Student: How can a minibinder grip a surface where exposed strand edges and nonpolar patches lie among many arginines?

Tutor: It has to satisfy backbone hydrogen bonds, cover the nonpolar side chains and accommodate the positive charge. That is the problem posed by this LysR substrate-binding domain-containing protein from Actinomycetes. All structures and binding changes here are computed predictions, not observations.

Student: The target sequence is: MTRGEQPGRGVRRYLLRRARIGVQLAQHHPLAEHPEIEIADAAAYPLRLPDRAANPVIHDQLSALFRDTRPHPRFHTPAVSFDMSQRDLRDGVTLAPAGEAAVTAQPAGLTWRPLRGAPSLTIHLVLPREQSPLHRRIRAVAKTLAHELHWLPD

The starting binder, our first reference, is: MSLLEYFKKQLEKNKHFIKKYGIKFNGVVDDDDDEDEQEVDHVEDHPYGDDVIEKAVKLANRVKKELKQ

Computed backbone of the complex, before any changes:
Amino acid sequence: MTRGEQPGRGVRRYLLRRARIGVQLAQHHPLAEHPEIEIADAAAYPLRLPDRAANPVIHDQLSALFRDTRPHPRFHTPAVSFDMSQRDLRDGVTLAPAGEAAVTAQPAGLTWRPLRGAPSLTIHLVLPREQSPLHRRIRAVAKTLAHELHWLPD
Amino acid sequence: MSLLEYFKKQLEKNKHFIKKYGIKFNGVVDDDDDEDEQEVDHVEDHPYGDDVIEKAVKLANRVKKELKQ
């Protein structure tokens, strides 16, 4: 099979989930007093990013949100142990940029606040440009599921 | 077993179905005003992040149920 040299290349992307970007932080963190956090204010704290090996695109895109802030934040990767990473968050030492959780509660002692003006985290279903009846059925099911599970804002 | 490990195992069970039909998922940061449907030249293959894994598994399982696979 050739490396995608077939005629008619292209794909269709269908928005499946959209979530605001914010920061996970200690429940009593000073920034948690605000309903929304300015990106520049978050940048004053060390920021924990997701493991780049697990998702390099999201890691790099989240770090880019702070490219022009003053000060520039220190970025940390997740600690080797879960307990050490959670302690830093609960102690208010670090903030963790993350999309808003659709269905899960925050761990004890932590909360989440949106970042003002930040773009969204999105997930798309990607299907071939030339679609079979099965592909159309899959898209229809995906649309229904996304609605049922509130993956898209109303 | 953690919830993430559970979804990773479920994704492995569904990879044949996903690959057979050319289905992909792409998780990105983008503008809030993106359209519901877009035609693009290419979407880069990246390892699925945790959130993408969950959504992919939930969709695959629902499609199989609806299609009785």

What does Glu35Tyr/Val63Ala do to the binder?

Tutor: Predicted affinity decreases sharply, and the model cannot place the binder reliably. Val63, in the binder's second helix, rests against target Ile138 and Val141, which alanine may be too small to cover. Loop residue Glu35 only grazes target Leu15, but either substitution could be responsible.

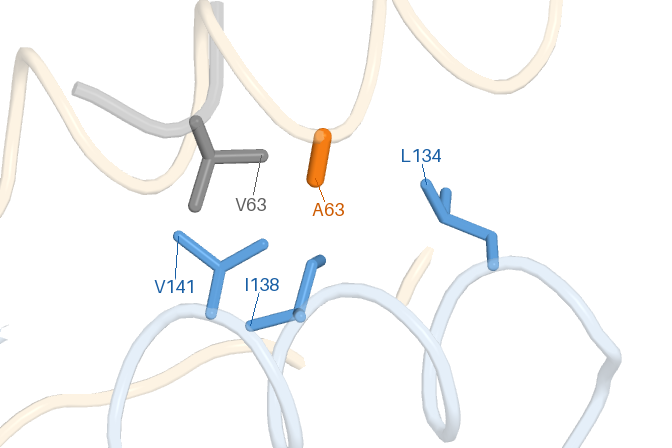
Val63Ala near target Leu134, Ile138 and Val141, with the old side chain gray, the new one orange and target residues blue. Here and below, any dashes link polar atoms that lie close in one sampled model; the discussion ignores those that don't recur across predictions.

Student: What about Phe25Leu/Gly49Ser?

Tutor: This design is far less likely to bind, by the model, and its position is uncertain. Phe25, on the binder's first strand, covers target Leu16 and Leu125. Leucine may fill that space poorly, or serine may restrict the loop beside target Asn55.

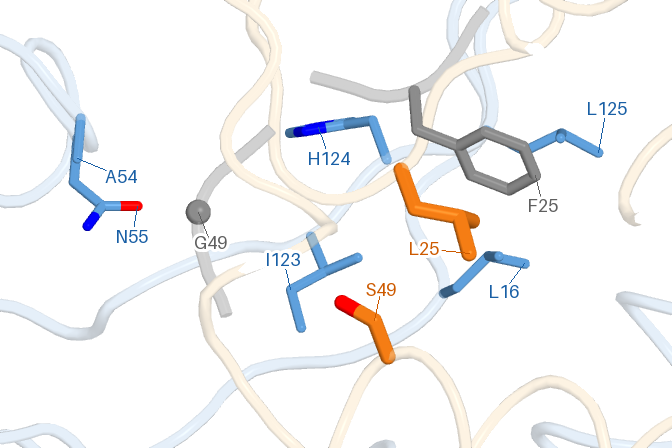
Phe25Leu/Gly49Ser with target Leu16, Ala54, Asn55 and Leu125.

Student: And Glu54Ile/Lys55Val, in the second helix?

Tutor: Predicted affinity increases greatly, and this becomes the reference. Glu54 scarcely reaches the target, whereas isoleucine packs against its Ala101 and Thr104. Valine keeps lysine's contacts with target Arg17, Ile123 and Trp151 without putting a positive charge beside the arginine. Added packing and relieved repulsion could both contribute.

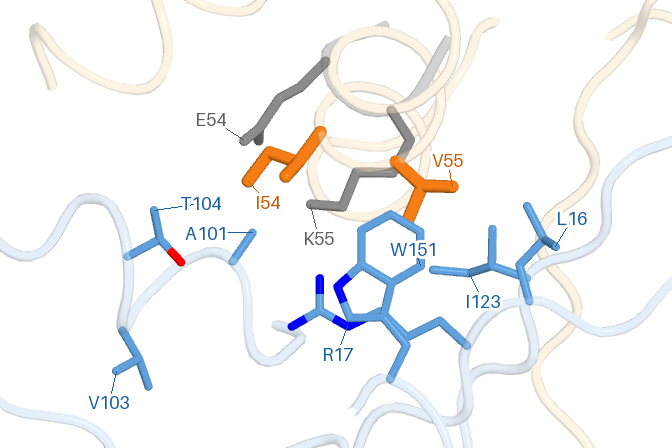
Glu54Ile/Lys55Val with target Arg17, Ala101, Thr104, Ile123 and Trp151.

Student: How does Gly27Ala/Asp41Asn compare with that?

Tutor: It scores level with the reference, which stays. Alanine on the first strand adds packing against target Leu121, while loop position 41 remains peripheral. Elsewhere, binder His46 loses target Val57, so gains and losses may cancel.

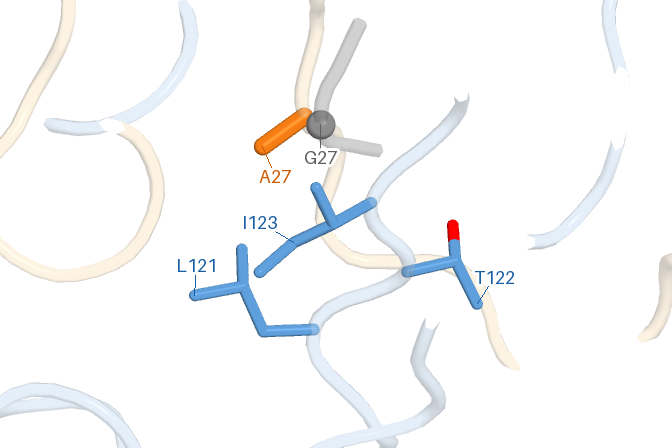
Gly27Ala with target Leu121, Thr122 and Ile123.

Student: What happens with Lys20Met/Asp34Trp?

Tutor: The predicted effect is neutral, so neither is kept. Position 20, in the first helix, has no lasting target contact either way. Asp34 brushes target Arg18 from a loop, and tryptophan instead lies against target Arg13 and His124, but binder Leu3 and Ile54 lose target Thr104.

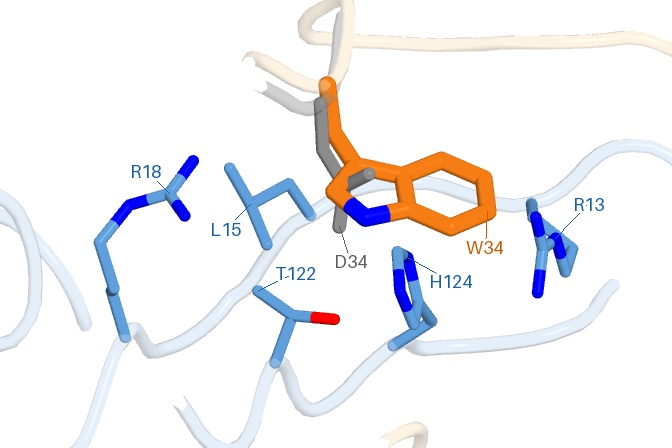
Asp34Trp with target Arg13, Arg18 and His124.

Student: And Leu4Met/Asp30Glu?

Tutor: Predicted affinity holds steady, as does the reference. Methionine in the first helix makes fuller contact with target Ala105. Loop position 30 binds target Ser120 through its backbone, which either acid can do.

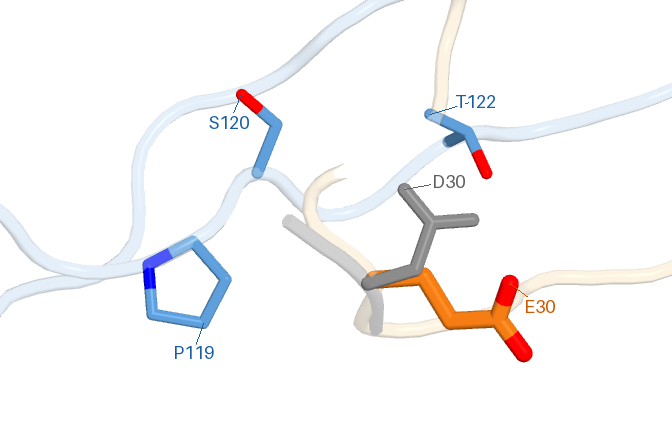
Asp30Glu with target Pro119, Ser120 and Thr122.

Student: What does Lys20His/Phe25Tyr give?

Tutor: The modelled interface deteriorates, and both are dropped. His20 stays clear of the target, and Tyr25 still contacts target Leu125, while binder Ile54 loses target Thr104. The added hydroxyl may suit these nonpolar surroundings poorly, though the contacts do not establish that.

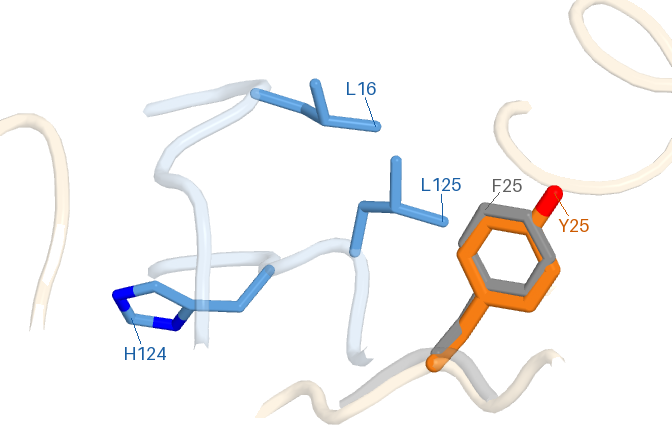
Phe25Tyr with target Leu16, His124 and Leu125.

Student: How about Phe7Tyr/Val28Ala?

Tutor: The design scores about the same, leaving the reference in place. Position 7, in the first helix, gives up a faint contact with target Thr104. Strand position 28 keeps its backbone hydrogen bonds to target Thr122, suggesting that valine's branches are dispensable.

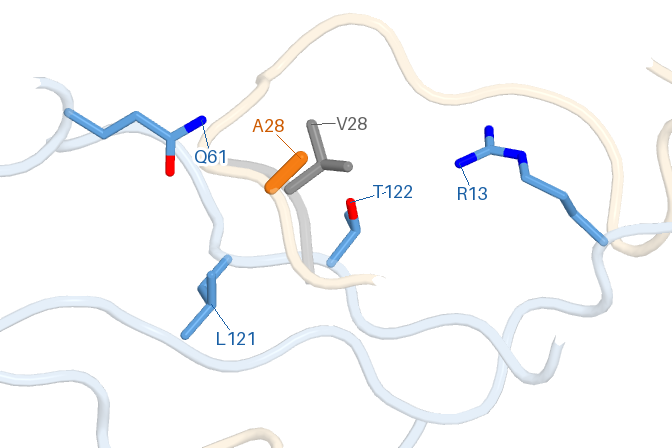
Val28Ala with target Arg13, Gln61 and Thr122.

Student: And Val28Glu/Val55Ile?

Tutor: It scores below the reference and is discarded. Glu28 gains a salt bridge with target Arg13, and Ile55 touches the same residues as valine. However, binder Pro47 and Asp51 lose hydrogen bonds to target Asn55 and Glu100. Perhaps the bulkier isoleucine nudges the second helix, but neither substitution is isolated.

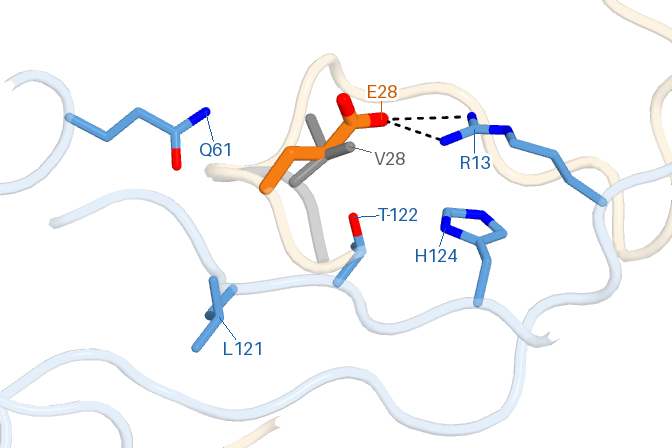
Val28Glu with target Arg13, Thr122 and His124.

Student: What follows from Glu39Pro/Lys58Leu?

Tutor: The predicted effect is strongly negative, so the reference stands. Proline on the second strand removes the salt bridge to target Arg129, and it lacks a backbone NH, which may distort the strand. Leu58 still contacts target Trp151 from the second helix, but the binder shifts and its Val28 unpairs from target Thr122.

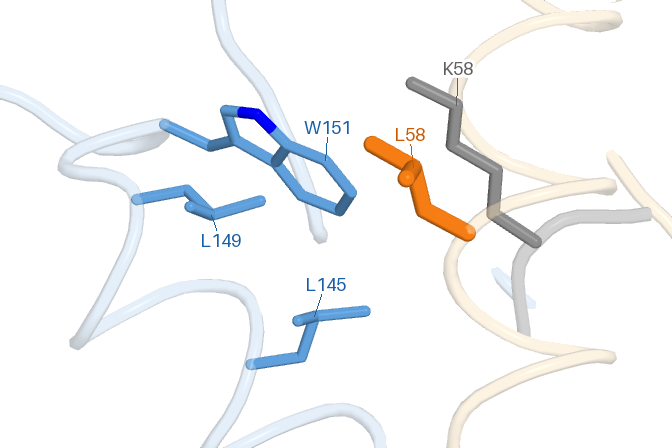
Lys58Leu with target Leu145, Leu149 and Trp151.

Student: What about Asp34Asn/Asp50Glu?

Tutor: The modelled interface is no better or worse, and neither carries forward. Asn34 turns a glancing contact with target Arg18 into a hydrogen bond, while position 50, in the second helix, loses its slight touch on target Ala101. Both seem marginal here.

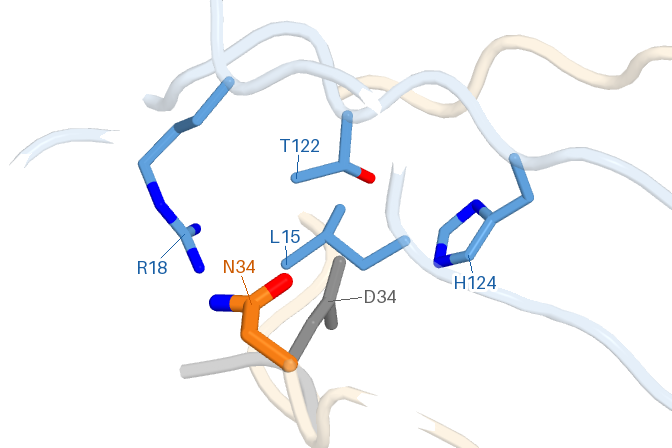
Asp34Asn with target Leu15 and Arg18.

Student: And Val29Met/Val40Glu, one on each strand?

Tutor: By the model, binding is about as likely as before, so the reference is retained. Methionine keeps valine's packing against target Ile21, Gln61 and Pro119 and also reaches Leu62. Glu40 preserves backbone pairing with target Val11 and adds a salt bridge to Arg13. Exposed charge pairs compete with water, which may limit their value.

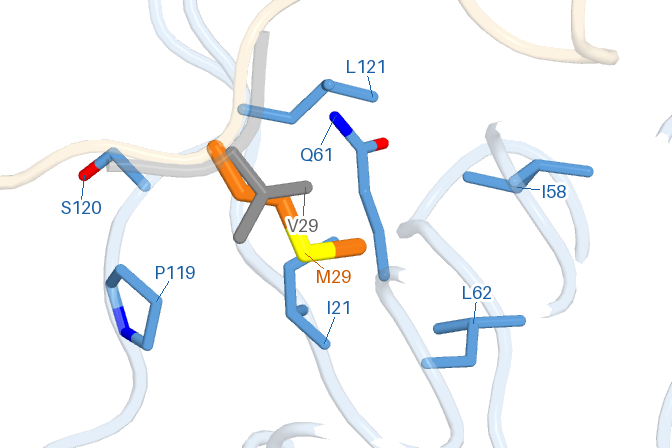
Val29Met with target Ile21, Gln61, Leu62 and Pro119.

Student: How does Asp30Glu/Glu39Asp fare?

Tutor: Predicted affinity is essentially unchanged, and we keep the reference. Glu30 now reaches target Arg13 and Thr122, while position 39 trades target Arg129 for Arg12. With so many arginines nearby, acids can apparently switch partners at little cost.

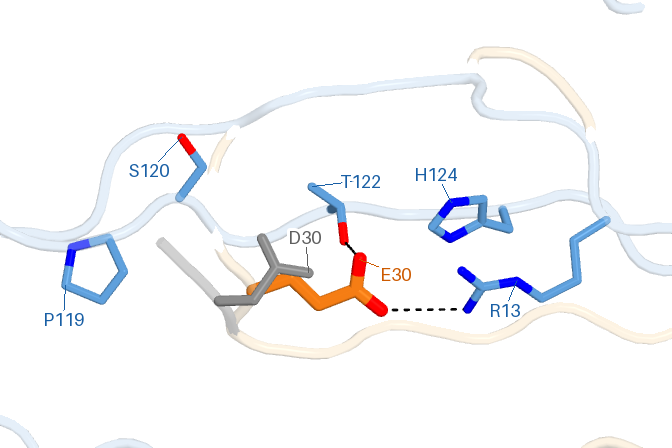
Asp30Glu with target Arg13, Ser120 and Thr122.

Student: What does Tyr21His/Val55Thr do?

Tutor: The modelled interface improves, making this the new reference. In the first helix, histidine preserves tyrosine's packing on target Leu134 and backbone hydrogen bond to His135. Threonine, similar in shape to valine, keeps its contacts, adds target Leu16 and hydrogen-bonds to Arg17. That is a plausible source of the gain, although histidine may contribute.

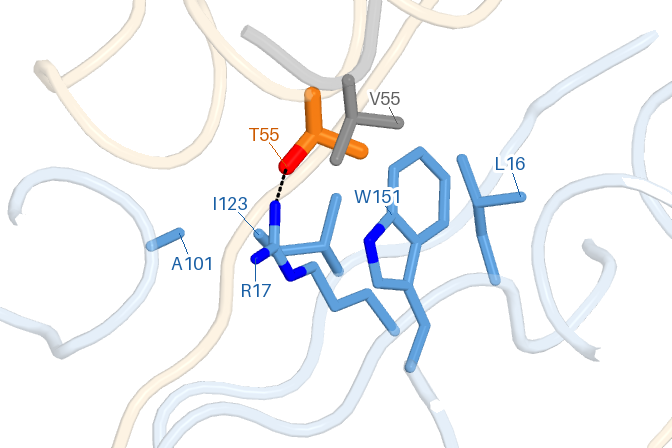
Val55Thr with target Leu16, Arg17, Ile123 and Trp151.

Student: And Val28Ala/Pro47Glu on that background?

Tutor: The predicted effect is negligible, so neither is adopted. Ala28 again pairs with target Thr122. In the loop, Glu47 keeps proline's backbone hydrogen bond to target Asn55 and adds backbone pairing with Ala54, while binder His46 loses target Val57.

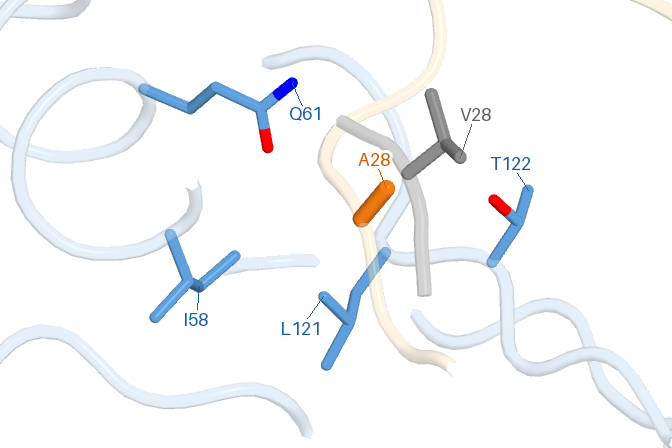
Val28Ala with target Gln61, Leu121 and Thr122.

Student: What about Leu4Tyr/Pro47Thr?

Tutor: It scores far below the reference and is set aside. Unlike proline or glutamate, Thr47 makes no hydrogen bond to target Asn55. Tyr4 contacts target Phe82, whereas leucine skims Ala105, and binder Phe17 loses target Leu134. A disturbed loop or a displaced first helix could explain the drop.

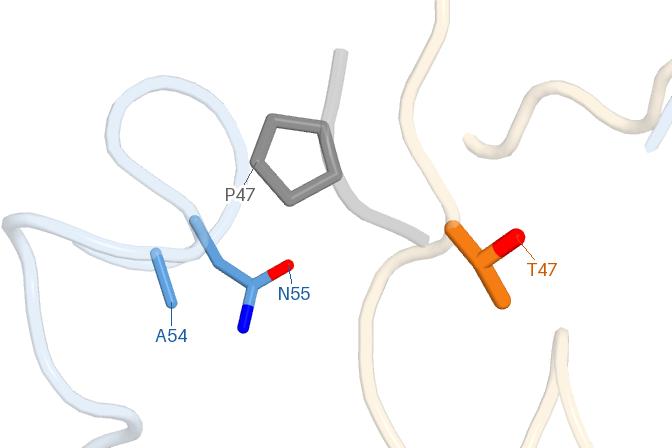
Pro47Thr with target Ala54 and Asn55.

Student: Which design comes out best overall?

Tutor: The one carrying Tyr21His/Glu54Ile/Lys55Thr, which the model places confidently and scores far above the start: MSLLEYFKKQLEKNKHFIKKHGIKFNGVVDDDDDEDEQEVDHVEDHPYGDDVIITAVKLANRVKKELKQ

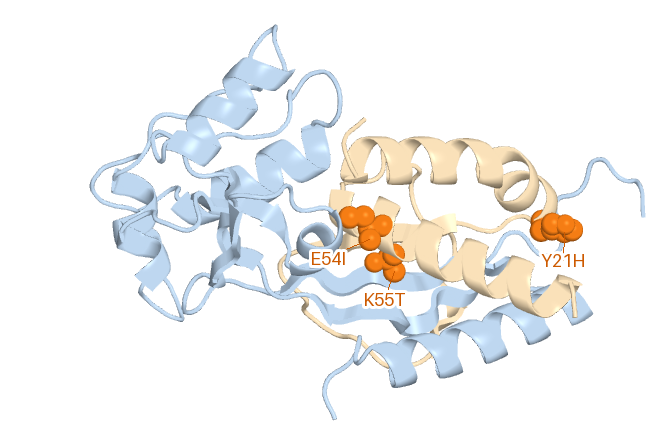
The final complex, with the target pale blue, the binder pale orange and side chains that differ from the start as orange spheres.

Student: So what does this target want from a binder?

Tutor: The predictions favor backbone pairing along its strand edges: binder positions 24, 26, 28 and 30 with target Val126, His124, Thr122 and Ser120, and binder 36, 38 and 40 with target Leu15, Arg13 and Val11. Nonpolar binder residues Ile23, Phe25, Leu59 and Val63 cover the patch around target Leu125, Ile138 and Val141.

They also favor a hydrophobic side chain at binder position 54, near target Thr104, and a small uncharged one at 55, ideally able to hydrogen-bond with target Arg17. Acids at binder 37 and 39 complement nearby arginines, but extra salt bridges bring no evident predicted gain.

The model argues against a positive charge beside target Arg17, replacing binder Phe25, shrinking Val63, putting proline in the second strand or losing the loop's hold on target Asn55. Because the substitutions come in pairs, each of these warnings remains an inference.